# Reading an antibody interface with YggL

The target is the bacterial 50S ribosome-binding protein YggL: MLKTLEIHNKKKRLRKKLYLGEFAIYGFEFNCKVNTNTEEELDKFLDDIIDLVERRALVVAGGGEPENFDMFVCSSYRYGSVTEEDRNAFAKWLSNHSLVSEMTISELVDVNYGI

The starting binder is an antibody Fv: VH: QVQLVQSGAEVKKPGESVKVSCKASGYTFTSYWMHWVRQAPGQGLEWMGWINPGKGKTQYNEKFKGRVTITADKSTSTAYMELSSLRSEDTAVYYCARREDPKFYWGQGTTVTVSS VL: DIQMTQSPSSLSASVGDRVTITCKASQNIYYALAWYQQKPGKAPKLLISSADDLQSGVPSRFSGSGSGTDFTLTISSLQPEDFATYFCQQYFLGSTTFGQGTKVEIK

Here is the predicted structure of the unmutated complex.
């Protein structure tokens, strides 16, 4: 009884420290090609991405050039995860954008172990 | 205030060509793609192609390959669709449509009748 | 080339009925789908864009759902003015194609 409780508590504390089990955090990545006619169109595209992540308490990393943007999206909180609703909002925005000519968006992946 | 005004109805014989115009107003013509879509009597809508009026780039539905030519005149803000070697199956209402994400704005349609 | 398969091709319904029309895309188009209503002799009228975004001035009895490859237009309580032909349109990545249409007729 006592050993079982101690082991359980240590396992939970270790799971949290290592981001395992119920403490796993998830993100997603997307890739796209953007056909802009002007630098202002590109700047607006990037600003819209930043607005979208900020409204959802997310952060984005990555970059590239109009021919090939690679971006990774995760939560702004240490133990937070993106949700399917967050991923779907990005998918909806990209697929409806007339300047986007190619796109991919991943499933949710473990940020620490799912590289 | 966005308006797409198309040219009037046309009656043609098989083997002839038709050129339909679409005059745009209320926006910057060169900033938006123009699509052409047709609808035969009692049938669905069929995409024919698009033009980027700013760059002159086009893409066509393979079904119409070699018979359709889409052009744009920036000075008059007018798009054109020309369909050659007309057949009776080409009898349809022809629409121009402008995309402004995610919406399409449609012209009033131009009836083209192909009969002997 | 992205093909849109719409079903049914026609249906008969009474005023007050719930009507469901489906479109299936030949590949993933995410949310790049619109629904149109068309009456004889008129240009198509946009009802829904982005799979589920109801256009301004369109009655709330119309709704859209789905993503990816499977999409649905629903009319919750059919009205006399709703007897028309309905089309889906995909506009994914600069291309566009249409479903063949569904004629909704009075029973």

The site includes a helix face bearing target N88, A91, K92, S95 and N96, the following loop from H97 to I105, and another loop from N35 to N37. Binder residues are labelled HC (heavy chain) or LC (light chain) and numbered sequentially along each chain.

Every structure and binding effect here comes from a model's prediction, not from measurement. Each mutant is built on and compared with the template, the best design so far.

## The helix face and the turn at S98

The first mutant has two LC swaps, S to T at position 50 and Y to R at position 91. Both original residues hydrogen-bond to target N96; S50 also rests against target K92, and Y91 against N96. Computed for this pair: much weaker binding. No reliable pose emerges. Extra bulk or positive charge may disturb the fit around N96, but neither swap is tested alone.

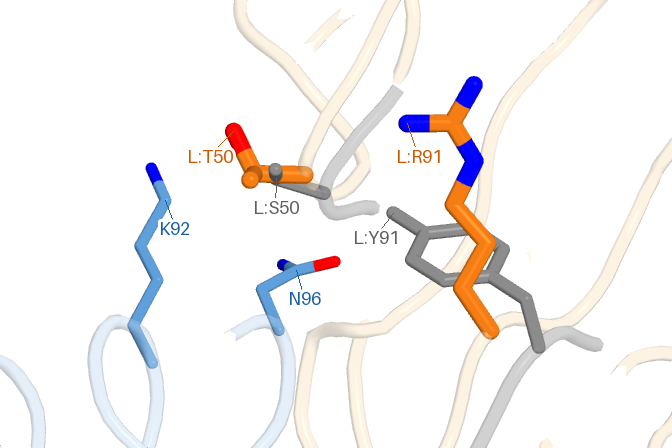
LC S50T and Y91R beside target K92 and N96, with old side chains gray, new ones orange and target residues blue. In every panel, a dashed line is a polar contact in that particular model; the discussion ignores those that don't recur across predictions.

Next come HC D to N at position 101 and LC F to L at position 92. HC D101 touches target H97 and S98, hydrogen-bonding to the serine's side chain and backbone, while LC F92 lies against target S95 and M103. Predicted binding is greatly diminished, and the model cannot place the binder with confidence. The lost charge, the lost ring or both could be responsible.

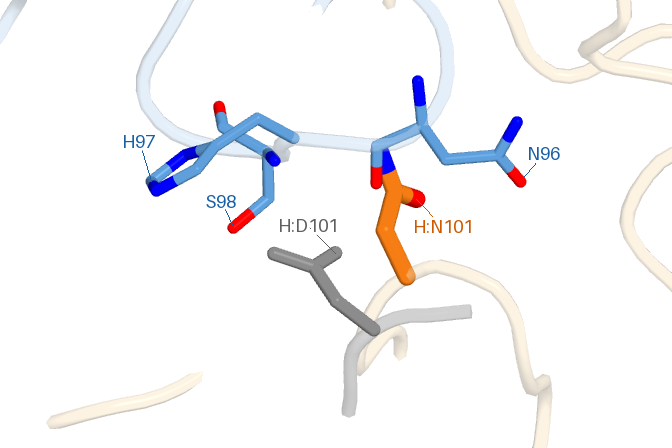
HC D101N, laid onto the earlier pose, with target N96, H97 and S98.

LC Y to D at position 31 replaces a residue that covers target N88, A91 and K92 and hydrogen-bonds through its backbone to S95 and N96. This binder is expected to stick far worse than the template, and its pose is uncertain. A short carboxylate probably cannot cover the helix as a ring does.

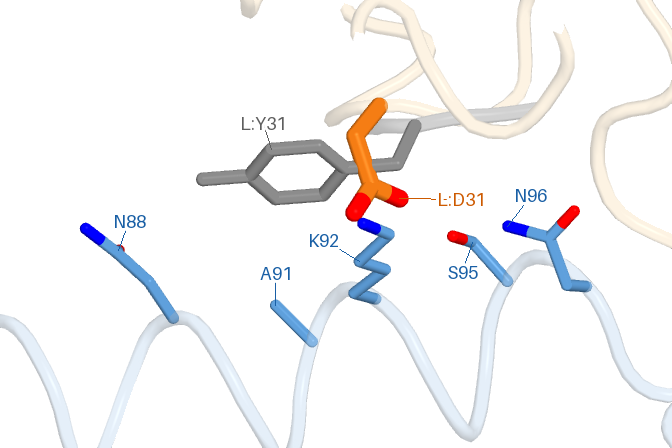
LC Y31D, laid onto the earlier pose, with target N88, A91, K92, S95 and N96.

HC D to H at position 101 alters the hydrogen-bond partner of target S98. The modelled interface is plausibly much less stable, with no dependable arrangement. Histidine is larger and lacks the negative charge, so it may fit this turn poorly.

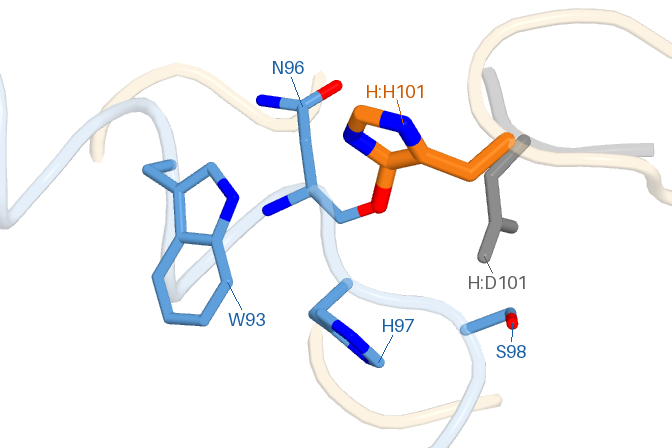
HC D101H with target W93, N96, H97 and S98.

LC Y to V at position 30 changes a ring that spans target A91, S95, M103 and I105. Predicted binding worsens sharply, leaving no convincing pose. Valine suits a greasy patch chemically but is probably too short to bridge helix and loop.

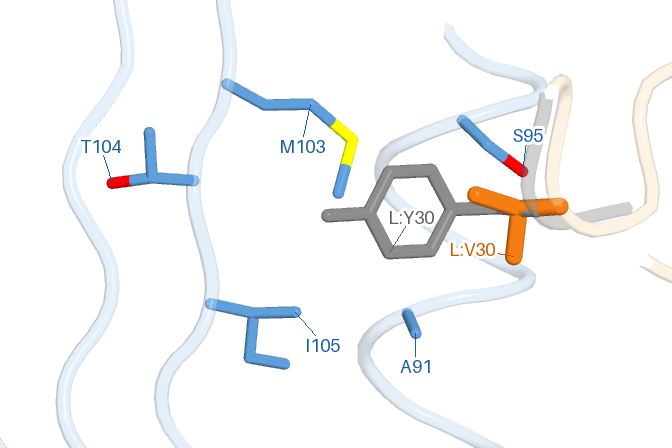
LC Y30V with target A91, S95, M103, T104 and I105.

## The S98–E102 loop and the K92 flank

LC L to N at position 93 replaces a leucine lying along target V100, S101 and E102. From the prediction, I'd call it a winner for binding, and it becomes the template. LC N93 keeps contact with S101 and hydrogen-bonds to the E102 backbone, while HC N52 gains a bond to target N37. An amide likely suits this stretch because it can pair with available backbone groups.

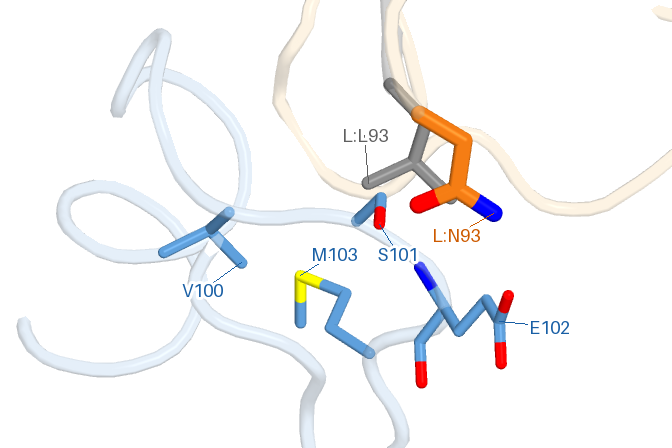
LC L93N with target V100, S101, E102 and M103.

HC D to N at position 101 now appears alone. The aspartate touches target N96, H97 and S98, with its hydrogen bonds to S98 intact. Computed for this swap: far weaker binding, without a trustworthy pose. Asparagine has nearly the same shape, which suggests that the carboxylate's charge or accepting oxygens matter.

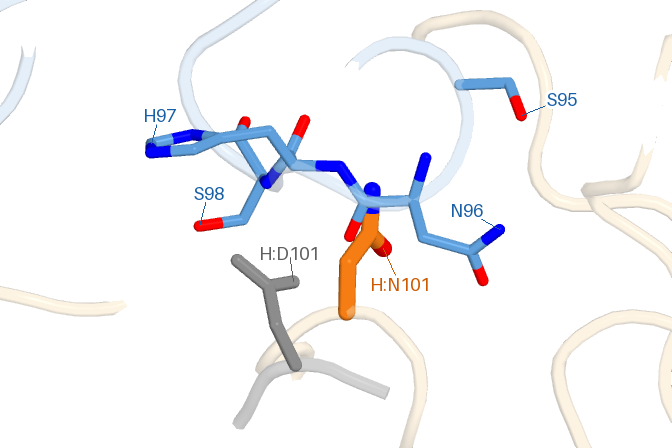
HC D101N, laid onto the earlier pose, with target S95, N96, H97 and S98.

Here LC D to Y at position 53 is examined, at a residue that forms a salt bridge with target K92. Predicted binding is diminished. The tyrosine makes no lasting contact with the target, so the salt bridge apparently goes uncompensated.

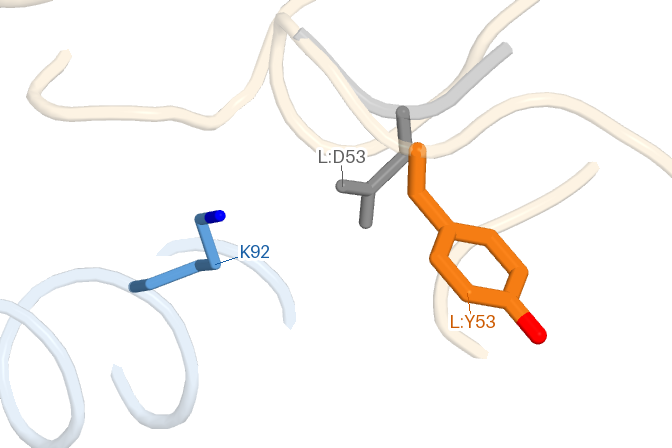
LC D53Y with target K92.

LC Y to D at position 31 returns on the current template, where the tyrosine covers target A91 and K92 and keeps its backbone bonds. The mutant is again expected to stick far worse, with no settled pose. Even beside a lysine, negative charge seems a poor substitute for the ring.

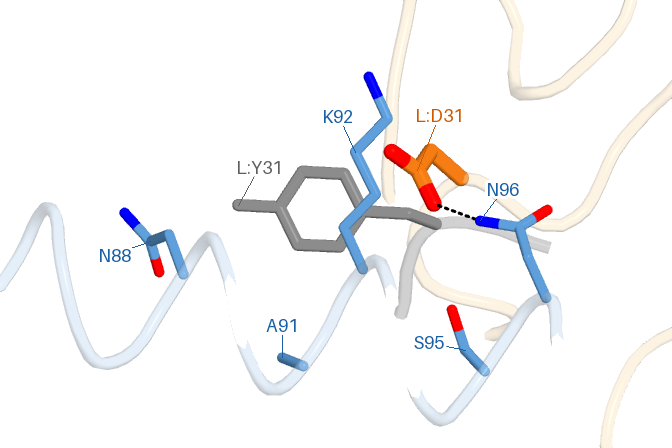
LC Y31D with target N88, A91, K92, S95 and N96.

## The N35 loop and the helix opposite LC CDR1 and CDR2

The next mutant combines HC K to D at position 57 with LC G to Q at position 94. HC K57 sits near the like-charged target K33, and LC G94 has no consistent contact. The modelled interface is plausibly more stable, and both swaps enter the template. LC Q94 hydrogen-bonds to target N35 and the S98 backbone, while HC D57 makes no persistent contact. New bonds, relieved repulsion or both may explain the gain.

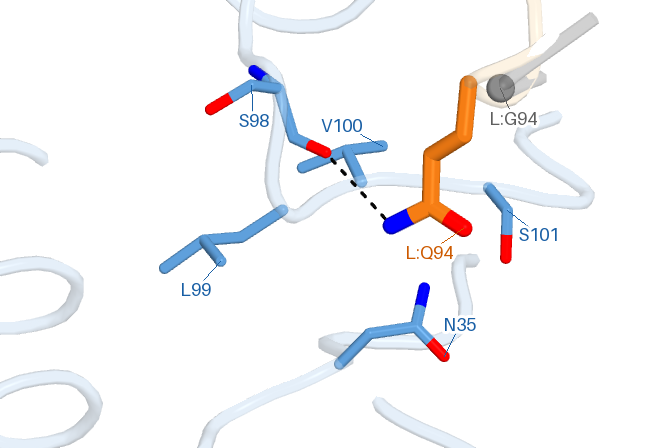
LC G94Q with target N35, S98, L99, V100 and S101.

HC K to P at position 55 accompanies LC Y to E at position 31. HC K55 leans on target N37 and bonds to the T36 backbone; LC Y31 covers target A91 and K92. Predicted binding worsens greatly, and the placement is unreliable. Losing the ring could suffice, so the proline's share is unknown.

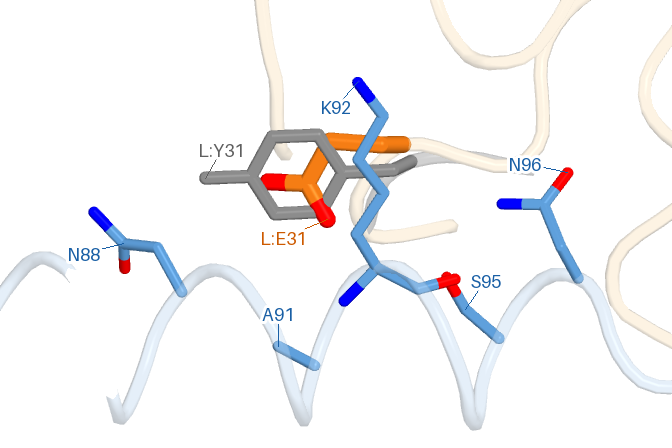
LC Y31E, laid onto the earlier pose, with target N88, A91, K92, S95 and N96.

LC D to E at position 52 lengthens another salt-bridge partner of target K92. I'd call it about neutral for predicted binding, and the template keeps D. The glutamate retains the bridge and nestles against K92, while LC Q94 adds a bond to the target V100 backbone. A flexible lysine can presumably accommodate either length.

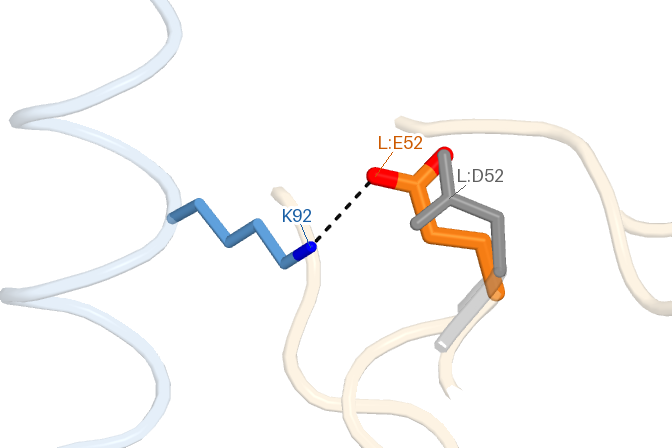
LC D52E with target K92.

LC Y to G at position 31 removes the side chain over target A91 and K92. Computed for this swap: much weaker binding, with no credible pose. Glycine introduces no charge, so lost packing is the simplest explanation shared with the acidic swaps.

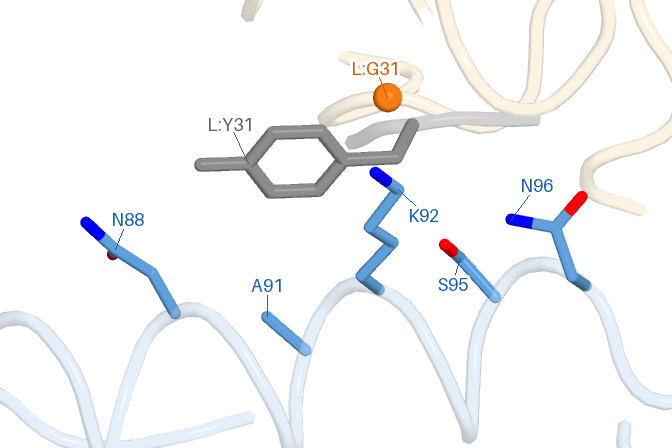
LC Y31G, laid onto the earlier pose, with target N88, A91, K92, S95 and N96.

LC A to G at position 32 removes a methyl group resting on target S95. Binding is predicted to be diminished. Glycine only grazes S95 and N96, and although HC D101 gains contact with N96, LC N93 loses its hold on target S101 and E102. The methyl may help seat the light chain.

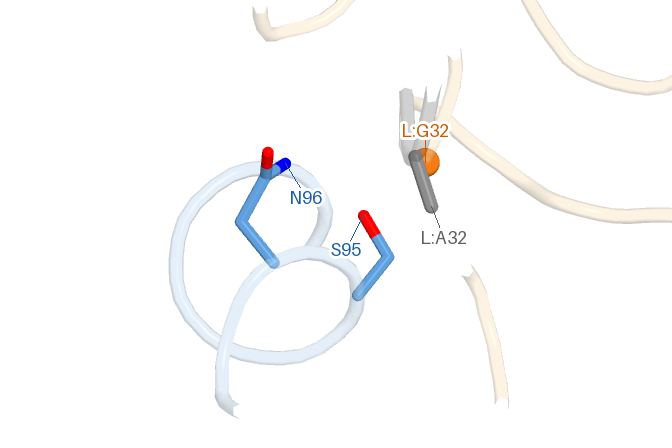
LC A32G with target S95 and N96.

## The helix end around N96

HC D to T at position 101 revisits the residue that touches target H97 and hydrogen-bonds to S98. This binder is expected to stick far worse than the template. Threonine merely brushes target S95 through S98, HC R99 leaves S98, and LC Y31 loses its bond to N96. LC Y30 trades contact with S95 for T104 and a bond to I105, and LC F92 gains a backbone bond to E102. The binder appears to shift without its carboxylate anchor.

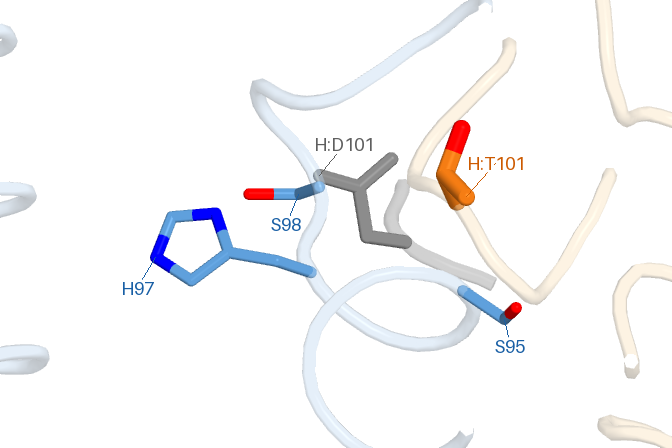
HC D101T with target S95, H97 and S98, the old binder laid onto the new pose.

HC P to D at position 102 changes a proline lying against target N96. The modelled interface is plausibly more stable, and this mutant becomes the template. HC D102 keeps that contact and adds a backbone-to-backbone hydrogen bond with N96. HC W33 now meets target N35, and HC D101 trades its packing on H97 and S98 for another bond to S98. Proline has no backbone NH, so freeing that donor may matter more than adding charge.

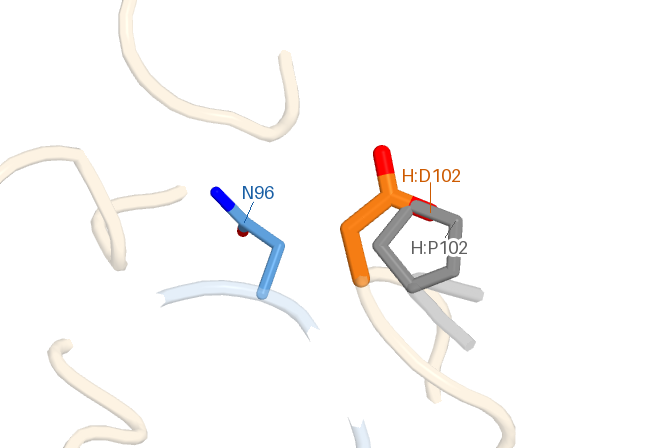
HC P102D with target N96.

LC Y to F at position 31 removes the hydroxyl from the ring over target A91 and K92. Predicted binding roughly holds, and the template keeps Y. Phenylalanine preserves the packing and backbone bonds and also reaches target N88, though HC W33 loses contact with N35. The ring, rather than its hydroxyl, seems to be what counts.

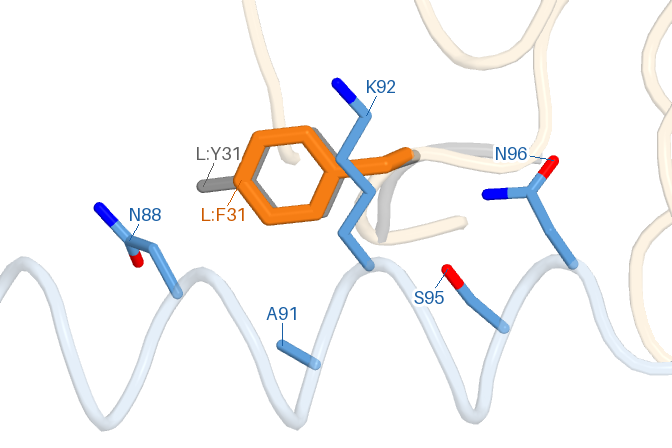
LC Y31F with target N88, A91, K92, S95 and N96.

## What YggL wants from a binder

The best design carries HC K57D and P102D with LC L93N and G94Q. Its modelled interface is confident, and it is predicted to bind far better than the start: VH: QVQLVQSGAEVKKPGESVKVSCKASGYTFTSYWMHWVRQAPGQGLEWMGWINPGKGDTQYNEKFKGRVTITADKSTSTAYMELSSLRSEDTAVYYCARREDDKFYWGQGTTVTVSS VL: DIQMTQSPSSLSASVGDRVTITCKASQNIYYALAWYQQKPGKAPKLLISSADDLQSGVPSRFSGSGSGTDFTLTISSLQPEDFATYFCQQYFNQSTTFGQGTKVEIK

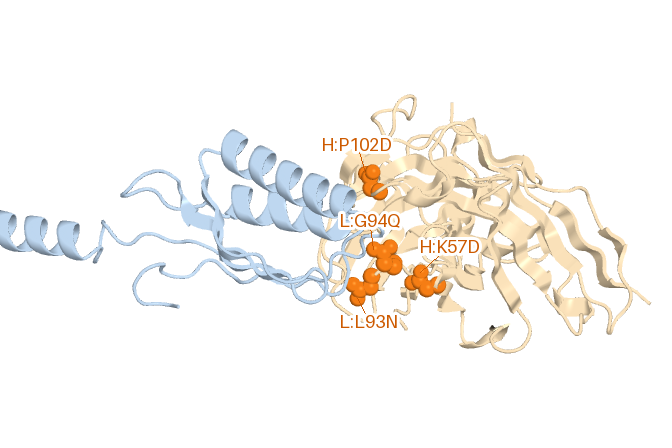
The final complex, with the target pale blue, the binder pale orange and side chains that differ from the start as orange spheres.

Along the helix, the predictions favor aromatic cover: Y or F at LC 31 over target A91 and K92, and Y at LC 30 reaching M103 and I105. They favor alanine at LC 32 against target S95, and acids facing K92, with D at LC 53 and either D or E at LC 52. LC S50, Y91 and F92 also line this face, but were changed only in pairs.

At the helix end and loops, the predictions favor hydrogen bonding: aspartate at HC 101 for target S98, a residue with a backbone NH at HC 102 for N96, and asparagine at LC 93 for the E102 backbone. Glutamine at LC 94 and aspartate at HC 57 are supported only together.

The changes to avoid, by these predictions, are shrinking LC 30 or 32, removing the ring at LC 31, giving up the charge at LC 53, and replacing HC D101, even with its close relative asparagine.